Engineer: The target is the flagellar protein FliJ from Alphaproteobacteria: MAEQRKSLYERLVLKEKIAVLKRAKAMTVLEEELVRTQNLCRQLTEIADSGAVLPGLTTPLALRSANHYGMQVHEQLTTASNRTDFLEDELAERQRLLAEAMNRHRKISEKQAEQAKQQRQEKADKALEAIPAKRSV

The starting binder is: SDEADDLAPDGGLDISSDEAFDMFMALLDRLEGTPEQPAIIRYASRGIDVIENPDLSEDEISERMGRIARKAIRKLA

Backbone model:
């Protein structure tokens, strides 16, 4: 019974370690997408700030093409900016979930260590009781 | 045999797999809010698919967890 309960705690600790890594992986996936999206926002902002019309382009067709391009850039920037806000919120949630998993692992590991200490003490006490007493009453 | 056969481990951390993982988690906690936290997790997470293999025993999973943790810790050093 004690041997099986020790094995059960070892299995539970292992499962919680796997949960920590899985939550960490999920957080990293979101972080990578956030960095890519932030870089896109930076690039689109630079394009928008550089202006829509080149010097010397004064034809009506050239102005329409530049205006359409500028509208496309601003639409993409808005979409990427909204995506950034969403990812920041999701990443904060994943950080919280990771912290919860690490805390659960710590608590279970503390219980396992306390149980192992008690079992070692019980084994020592039982071994001493197995030694025949020299004095009988 | 030669070193190519053995791929001998560095004279790295002489600690148990459980101790290595505890150090890794302590590092995760210390690095919260820094760019180093995602970096160390990225190295650790490369091994997660391997440990989800249903054919692995619990001992094999635990040993791989320790190797993942040691590799991640060394990457920061």
């Amino acid at each position: 019974m004690a041997e099986q309960r020790k094995s059960l705690y070892e299995r539970l600790v292992l499962k919680e370690k796997i949960a920590v890594l899985k939550r960490a992986k999920a957080m990293t996936v979101l972080e990578e997408e956030l960095v890519r999206t932030q870089n896109l926002c930076r690039q689109l902002t630079e394009i928008a700030d550089s202006g829509a019309v080149l010097p010397g382009l004064t034809t009506p067709l050239a102005l329409r093409s530049a205006n359409h391009y500028g509208m496309q850039v601003h639409e993409q920037l808005t979409t990427a900016s909204n995506r950034t806000d969403f990812l920041e919120d999701e990443l904060a949630e994943r950080q919280r979930l990771l912290a919860e998993a690490m805390n659960r692992h710590r608590k279970i590991s503390e219980k396992q260590a306390e149980q192992a200490k008690q079992q070692r003490q019980e084994k020592a006490d039982k071994a001493l009781e197995a030694i025949p007493a020299k004095r009988s009453v | 045999s030669d070193e190519a056969d053995d791929l001998a481990p560095d004279g790295g951390l002489d600690i148990s797999s459980d101790e290595a993982f505890d150090m890794f988690m302590a590092l995760l906690d210390r690095l919260e809010g820094t760019p180093e936290q995602p970096a160390i997790i990225r190295y650790a997470s490369r091994g997660i698919d391997v440990i989800e293999n249903p054919d692995l025993s619990e001992d094999e999973i635990s040993e791989r967890m320790g190797r993942i943790a040691r590799k991640a810790i060394r990457k920061l050093a």

Analyst: All structures and binding effects here are computed estimates that would need confirming by experiment.

Engineer: Does changing binder Leu28 to Ala and Arg42 to Gln improve binding?

Analyst: No, predicted binding is far worse, with no reliable placement on the target. In the parent sequence, Leu28 rests against target Met102, while Arg42 lies on target Thr28 and forms salt bridges with target Glu31 and Glu32. Shortening one and neutralizing the other plausibly removes two supports at once.

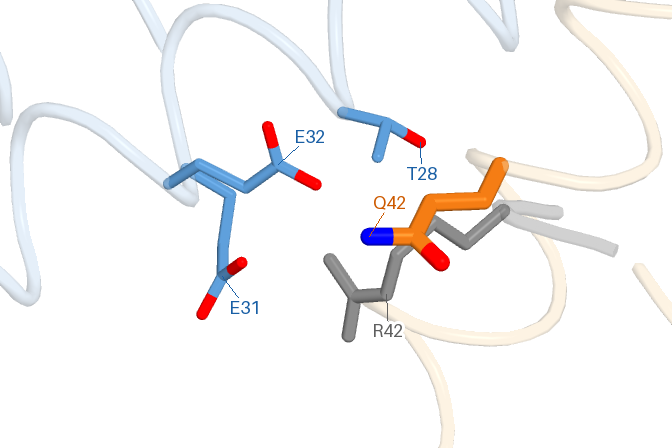
Arg42 to Gln, overlaid on the parent's pose near target Thr28, Glu31 and Glu32, with the old side chain gray, the new one orange and target residues blue. Dashes in these pictures mark polar contacts in a single prediction; the discussion ignores those that don't recur across predictions.

Engineer: Could binder Glu32 to Ile with Arg42 to Glu boost affinity?

Analyst: No, predicted affinity drops sharply, and the complex is uncertain. The binder's loop residue Glu32 had touched target Gln95. Arg42 to Glu would aim a negative charge at two target glutamates, so repulsion is a reasonable suspect, though neither edit is isolated.

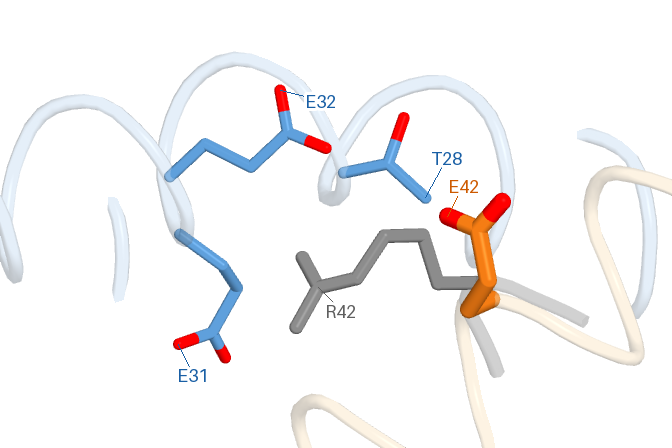
Arg42 to Glu beside target Thr28, Glu31 and Glu32.

Engineer: I need a binder at least as good as the parent sequence. Does Gln37 to Glu with Glu58 to Arg clear that bar?

Analyst: No, it is predicted to fall far short, without a dependable binding mode. Binder Gln37 only grazed target Met27 and Gln95. Glu58, in the binder's fourth helix, lay against target Leu14 and paired with Arg11, so reversing its charge probably turns attraction into repulsion.

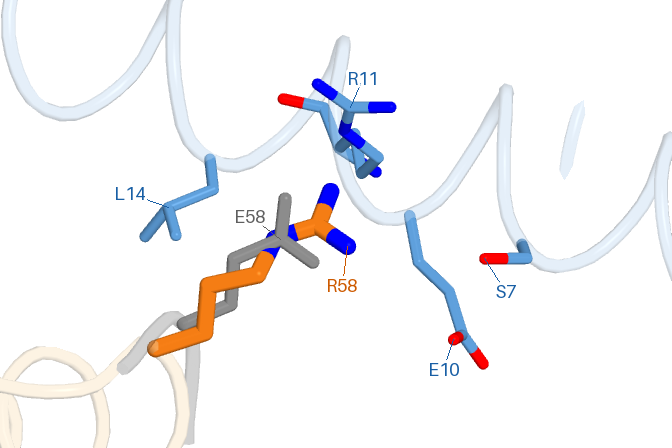
Glu58 to Arg, overlaid on the parent's pose near target Ser7, Glu10, Arg11 and Leu14.

Engineer: Do binder Ile41 to Val, Asp49 to Pro, Glu52 to Lys and Glu58 to Ser improve binding?

Analyst: No, modelled binding is worse. Salt bridges to target Lys25, Lys22 and Arg11 disappear, and proline may strain the binder's third helix. The binder resettles, with Val41 against target Met27 where Ile41 met Ala24. New hydrophobic contacts elsewhere apparently don't compensate.

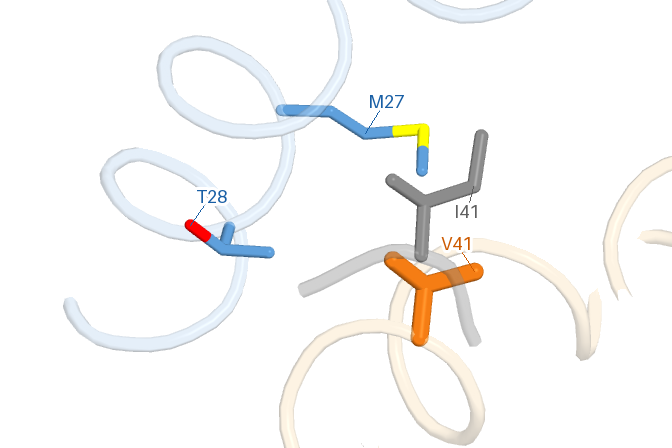
Ile41 to Val near target Met27 and Thr28, with the old binder overlaid on the new pose.

Engineer: Could binder Gln37 to Met with Arg42 to Asp strengthen binding?

Analyst: No, it likely weakens it greatly, and no convincing complex emerges. Gln37 had little contact to lose, whereas Asp42 would put an acid where arginine paired with target Glu31 and Glu32. That suggests this arrangement depends on the arginine.

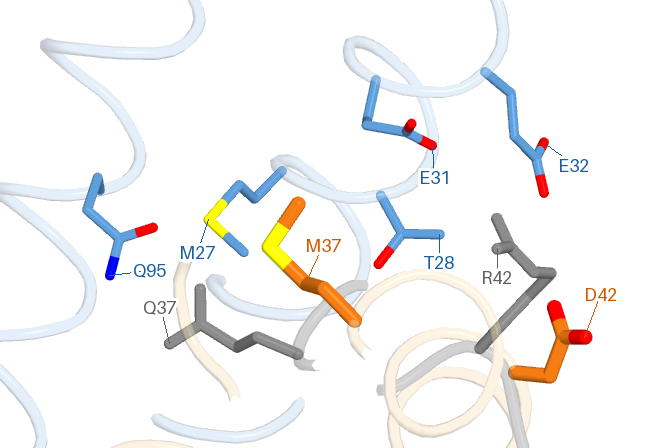
Arg42 to Asp and Gln37 to Met, overlaid on the parent's pose near target Met27, Thr28, Glu31, Glu32 and Gln95.

Engineer: Does binder Pro38 to Ala with Ile48 to Val at least equal the parent sequence?

Analyst: Yes, it roughly matches it in the predictions, so the parent stays. Ala38 retains only a trace of proline's contact with target Glu31. Val48 loses target Lys22 but still covers Leu21 and Lys25, so a smaller branched hydrophobic residue seems adequate.

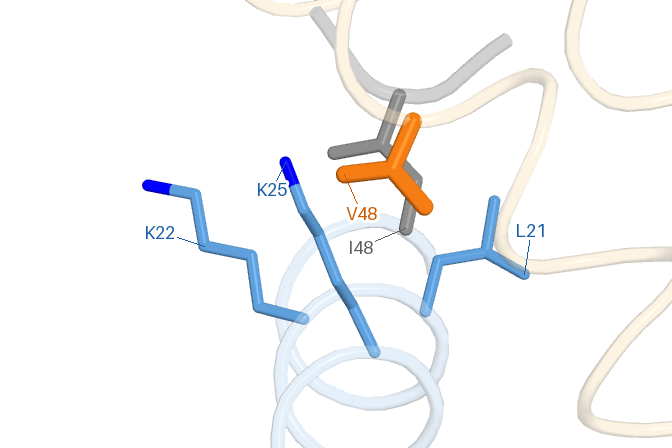
Ile48 to Val beside target Leu21, Lys22 and Lys25.

Engineer: Do binder Asp49 to Asn and Glu52 to Asp improve binding?

Analyst: No, they make predicted binding worse. Neutral Asn49 merely brushes target Lys25, where aspartate formed a salt bridge. Asp52 keeps its charge but seems too short to reach target Lys22. Even conservative edits can break ion pairs.

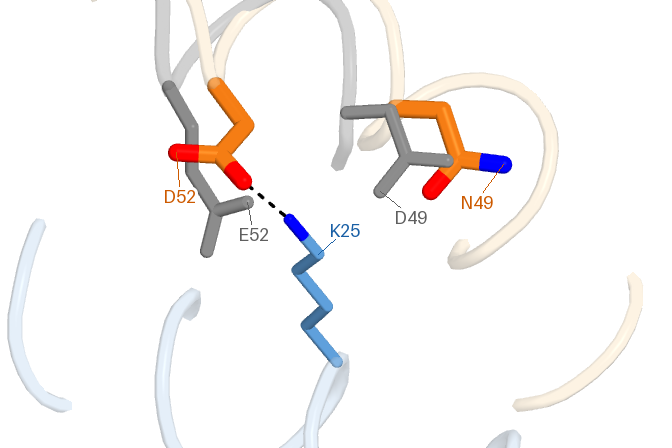
Glu52 to Asp and Asp49 to Asn with target Lys25, the old binder overlaid on the new pose.

Engineer: Could binder Arg42 to Glu with Ile48 to Phe raise affinity?

Analyst: No, expected affinity is far lower, and the binder's position is unresolved. Glu42 again would face the target's acidic pair. Phenylalanine might crowd isoleucine's spot among target Leu21, Lys22 and Lys25, but the charge reversal could explain the result alone.

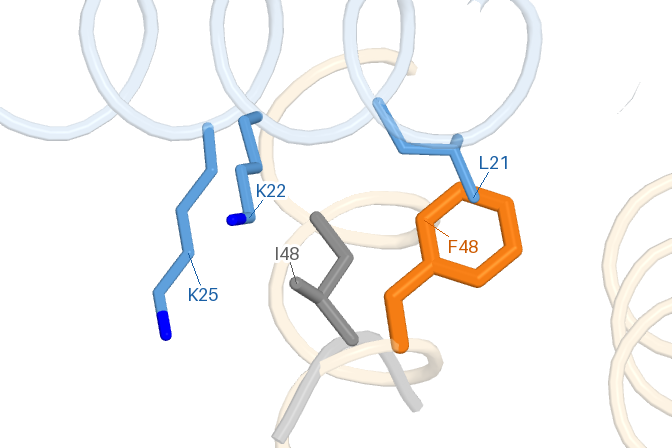
Ile48 to Phe, overlaid on the parent's pose near target Leu21, Lys22 and Lys25.

Engineer: Does binder Phe24 to Leu with Glu58 to Tyr hold the parent's level?

Analyst: No, predicted binding falls short. Tyr58 touches target Lys6, Glu10 and Leu14 and hydrogen-bonds to Glu10's backbone, but gives up the Arg11 salt bridge. Leu24 loses phenylalanine's contact with target Leu21, and binder Met25 leaves target His105. Those losses apparently outweigh the gains.

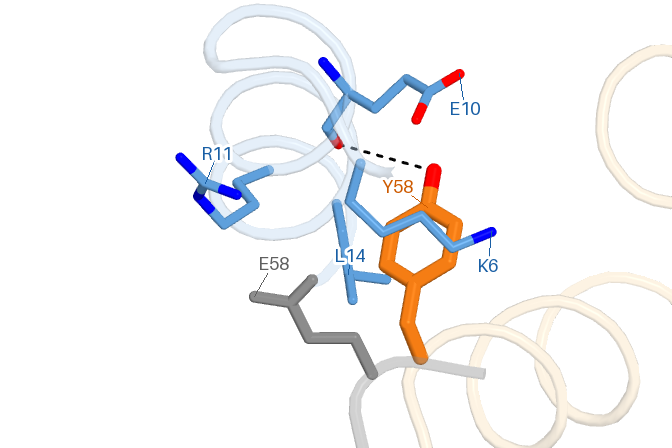
Glu58 to Tyr among target Lys6, Glu10, Arg11 and Leu14.

Engineer: Do binder Asp29 to Gln and Ala69 to Phe improve binding?

Analyst: Yes, predicted binding improves, and this candidate becomes the parent sequence. Neither old residue had a consistent target contact. Gln29 now grazes target Met102 and Phe69 grazes target Lys17, while some contacts elsewhere fade, including binder Glu32 with target Gln95. These light touches don't really explain the gain.

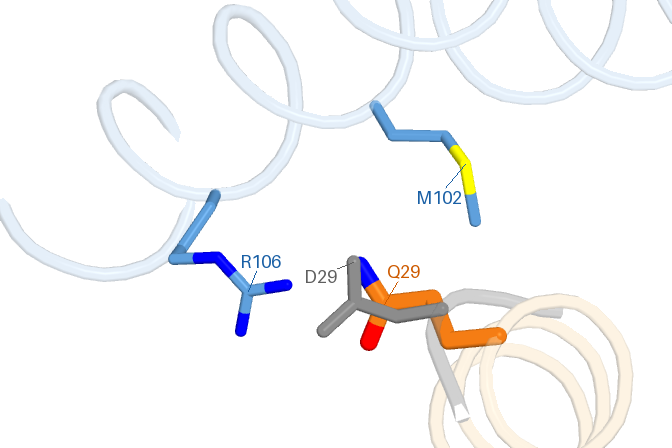
Asp29 to Gln near target Met102 and Arg106.

Engineer: Could binder Glu32 to Arg with Ala44 to Leu boost affinity?

Analyst: Yes, it likely does, and both edits carry forward. Binder Arg32 reaches target Met27 and forms a salt bridge with Glu31, where the glutamate was idle. Leu44 spans target Leu21, Ala24 and Lys25, while alanine scarcely reached Leu21. Complementary charge and fuller packing may both help. The binder also repositions, and its Arg42 loses the bridge to target Glu32.

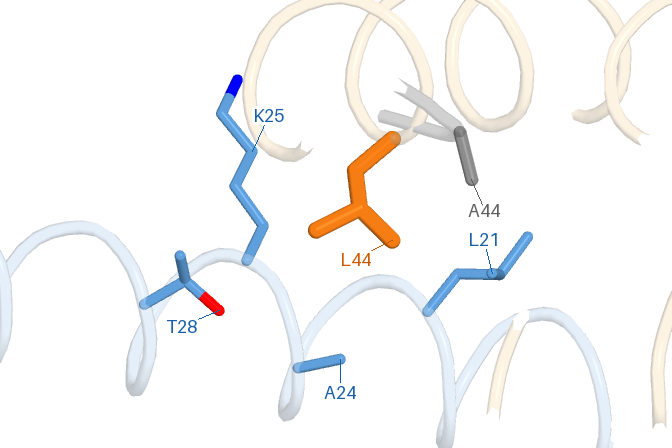
Ala44 to Leu beside target Leu21, Ala24, Lys25 and Thr28.

Engineer: I need to match this new parent. Does binder Phe21 to Ser with Glu58 to Phe manage it?

Analyst: No, it is predicted to fall far below, with no trustworthy placement. Phe21, in the binder's second helix, sat among target Lys17, Val20, Leu21 and His105, a space serine cannot fill. Phe58 also removes the acid beside target Arg11 and Leu14. Either edit could be responsible.

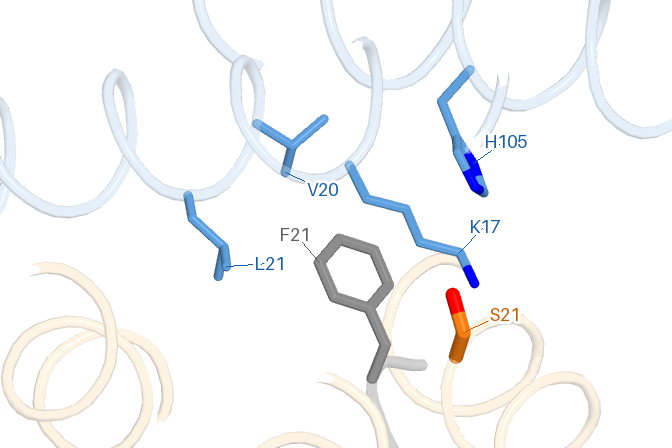
Phe21 to Ser among target Lys17, Val20, Leu21 and His105.

Engineer: Do binder Asp18 to Tyr, Gln29 to Leu, Arg32 to His and Ile61 to Asn improve binding?

Analyst: No, computed binding is worse. Tyr18 trades a salt bridge with target Lys17 for contact with Ser109. His32 hydrogen-bonds to target Glu31 in place of a salt bridge, and polar Asn61 abandons target Leu14. Leu29 sits more firmly against target Met102, apparently too little to compensate.

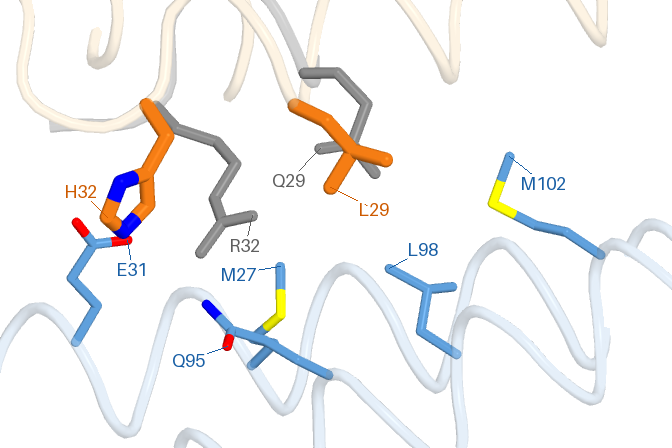
Arg32 to His and Gln29 to Leu near target Met27, Glu31, Gln95, Leu98 and Met102.

Engineer: Could binder Gln29 to Phe, Ile48 to Glu, Ile51 to Leu and Glu52 to Arg tighten binding?

Analyst: No, they likely weaken it. Phe29 settles against target Leu98 and Met102, and Leu51 adds target Leu21 to its Ile18 contact. But Glu48 exchanges broad hydrophobic packing for a salt bridge with target Lys25, and Arg52 loses the bridge to target Lys22. Those changes plausibly dominate.

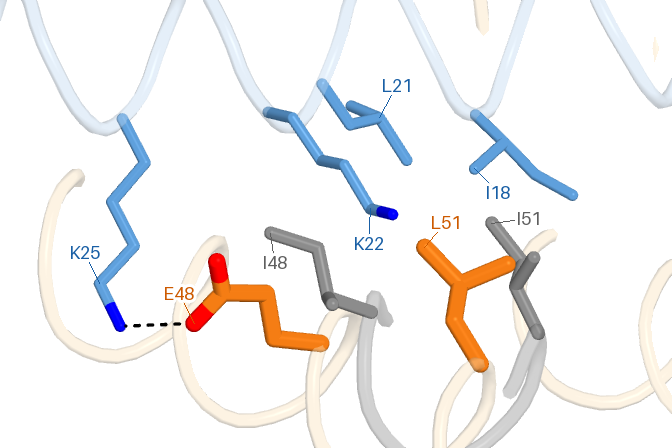
Ile51 to Leu and Ile48 to Glu beside target Ile18, Leu21, Lys22 and Lys25.

Engineer: Does a candidate with binder Asp18 to Asn, Asp22 to Glu, Leu28 to Phe and Asp49 to Asn keep up with the parent?

Analyst: Yes, it surpasses it in the predictions and becomes the parent sequence. Asn18 swaps its salt bridge with target Lys17 for hydrogen bonds to Lys17, Ser109 and Gln112. The longer Glu22 hydrogen-bonds to target His105, which aspartate only skimmed, and Phe28 rests on target Ala24 and Thr28, where leucine hardly reached. Binder Asp49 had already lost its partner, so asparagine probably costs little now. No single edit can take the credit.

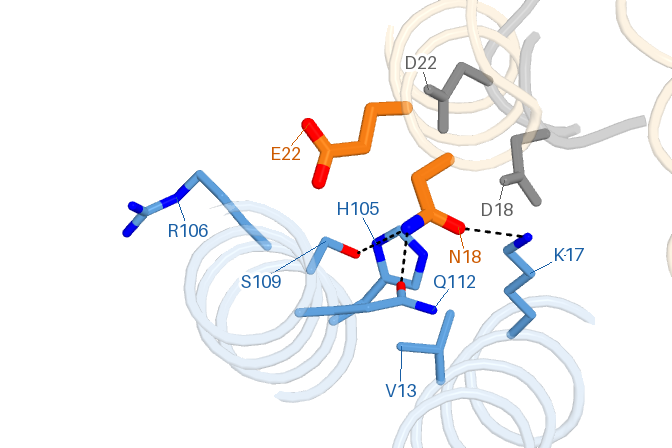
Asp18 to Asn and Asp22 to Glu near target Val13, Lys17, His105, Arg106, Ser109 and Gln112.

Engineer: Do binder Gln37 to Tyr, Arg42 to His, Glu58 to Asp and Met65 to Ile improve binding?

Analyst: No, the prediction is roughly neutral, so the parent stays. Tyr37 keeps the hydrogen bond to target Glu31, and binder Arg42 no longer had a lasting contact to lose. Asp58 keeps target Leu14 but loses the Arg11 bridge, and Ile65 loosens contact with target Lys17. New packing by binder Phe28 and Gln29 around target Leu98 may offset that.

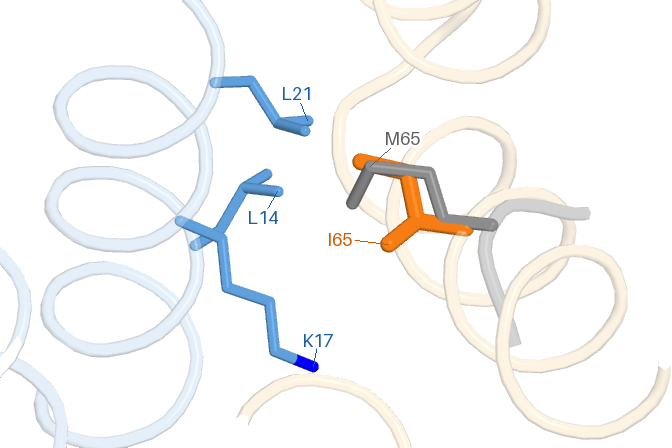
Met65 to Ile beside target Leu14, Lys17 and Leu21.

Engineer: Which design comes out best?

Analyst: The candidate that introduced binder Asn18, Glu22, Phe28 and Asn49, on top of Gln29, Phe69, Arg32 and Leu44. It is predicted to bind far better than the start, with a confidently modelled interface: SDEADDLAPDGGLDISSNEAFEMFMALFQRLRGTPEQPAIIRYLSRGINVIENPDLSEDEISERMGRIFRKAIRKLA

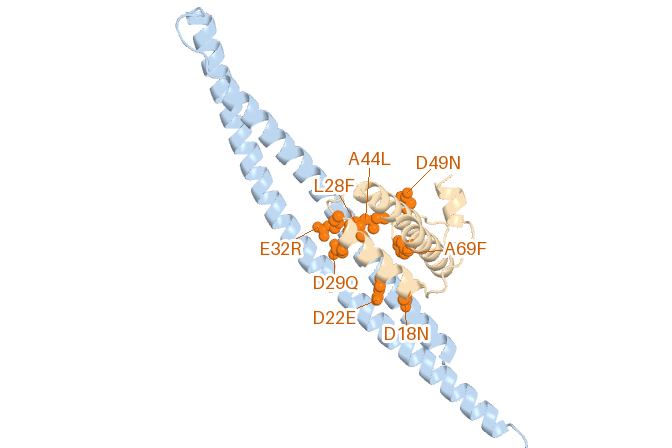
The whole final complex, target pale blue and binder pale orange, with side chains changed from the start as orange spheres.

Engineer: What does this target want from a binder?

Analyst: The predictions favor hydrophobic coverage of the target helix from Lys17 to Thr28, especially Leu21. Binder Phe21, Leu44, Ile48, Ile51 and Phe69 surround that leucine, with Met25, Phe28, Ile41 and Met65 extending the patch.

Around it, they favor matched polar groups: binder Asn18 hydrogen-bonding to target Lys17, Ser109 and Gln112, binder Glu22 to target His105, binder Arg32 against target Glu31, and an acid at binder position 58 near target Arg11.

They disfavor acids at binder position 42 while it faces the target's glutamates, positive charges at binder positions 52 and 58, and polar replacements for binder Phe21, Ile48 or Ile61. Every edit came with others, so these preferences are inferences, and they depend on the pose: binder Arg42 and Asp49 begin in salt bridges, yet appear replaceable once those contacts are gone.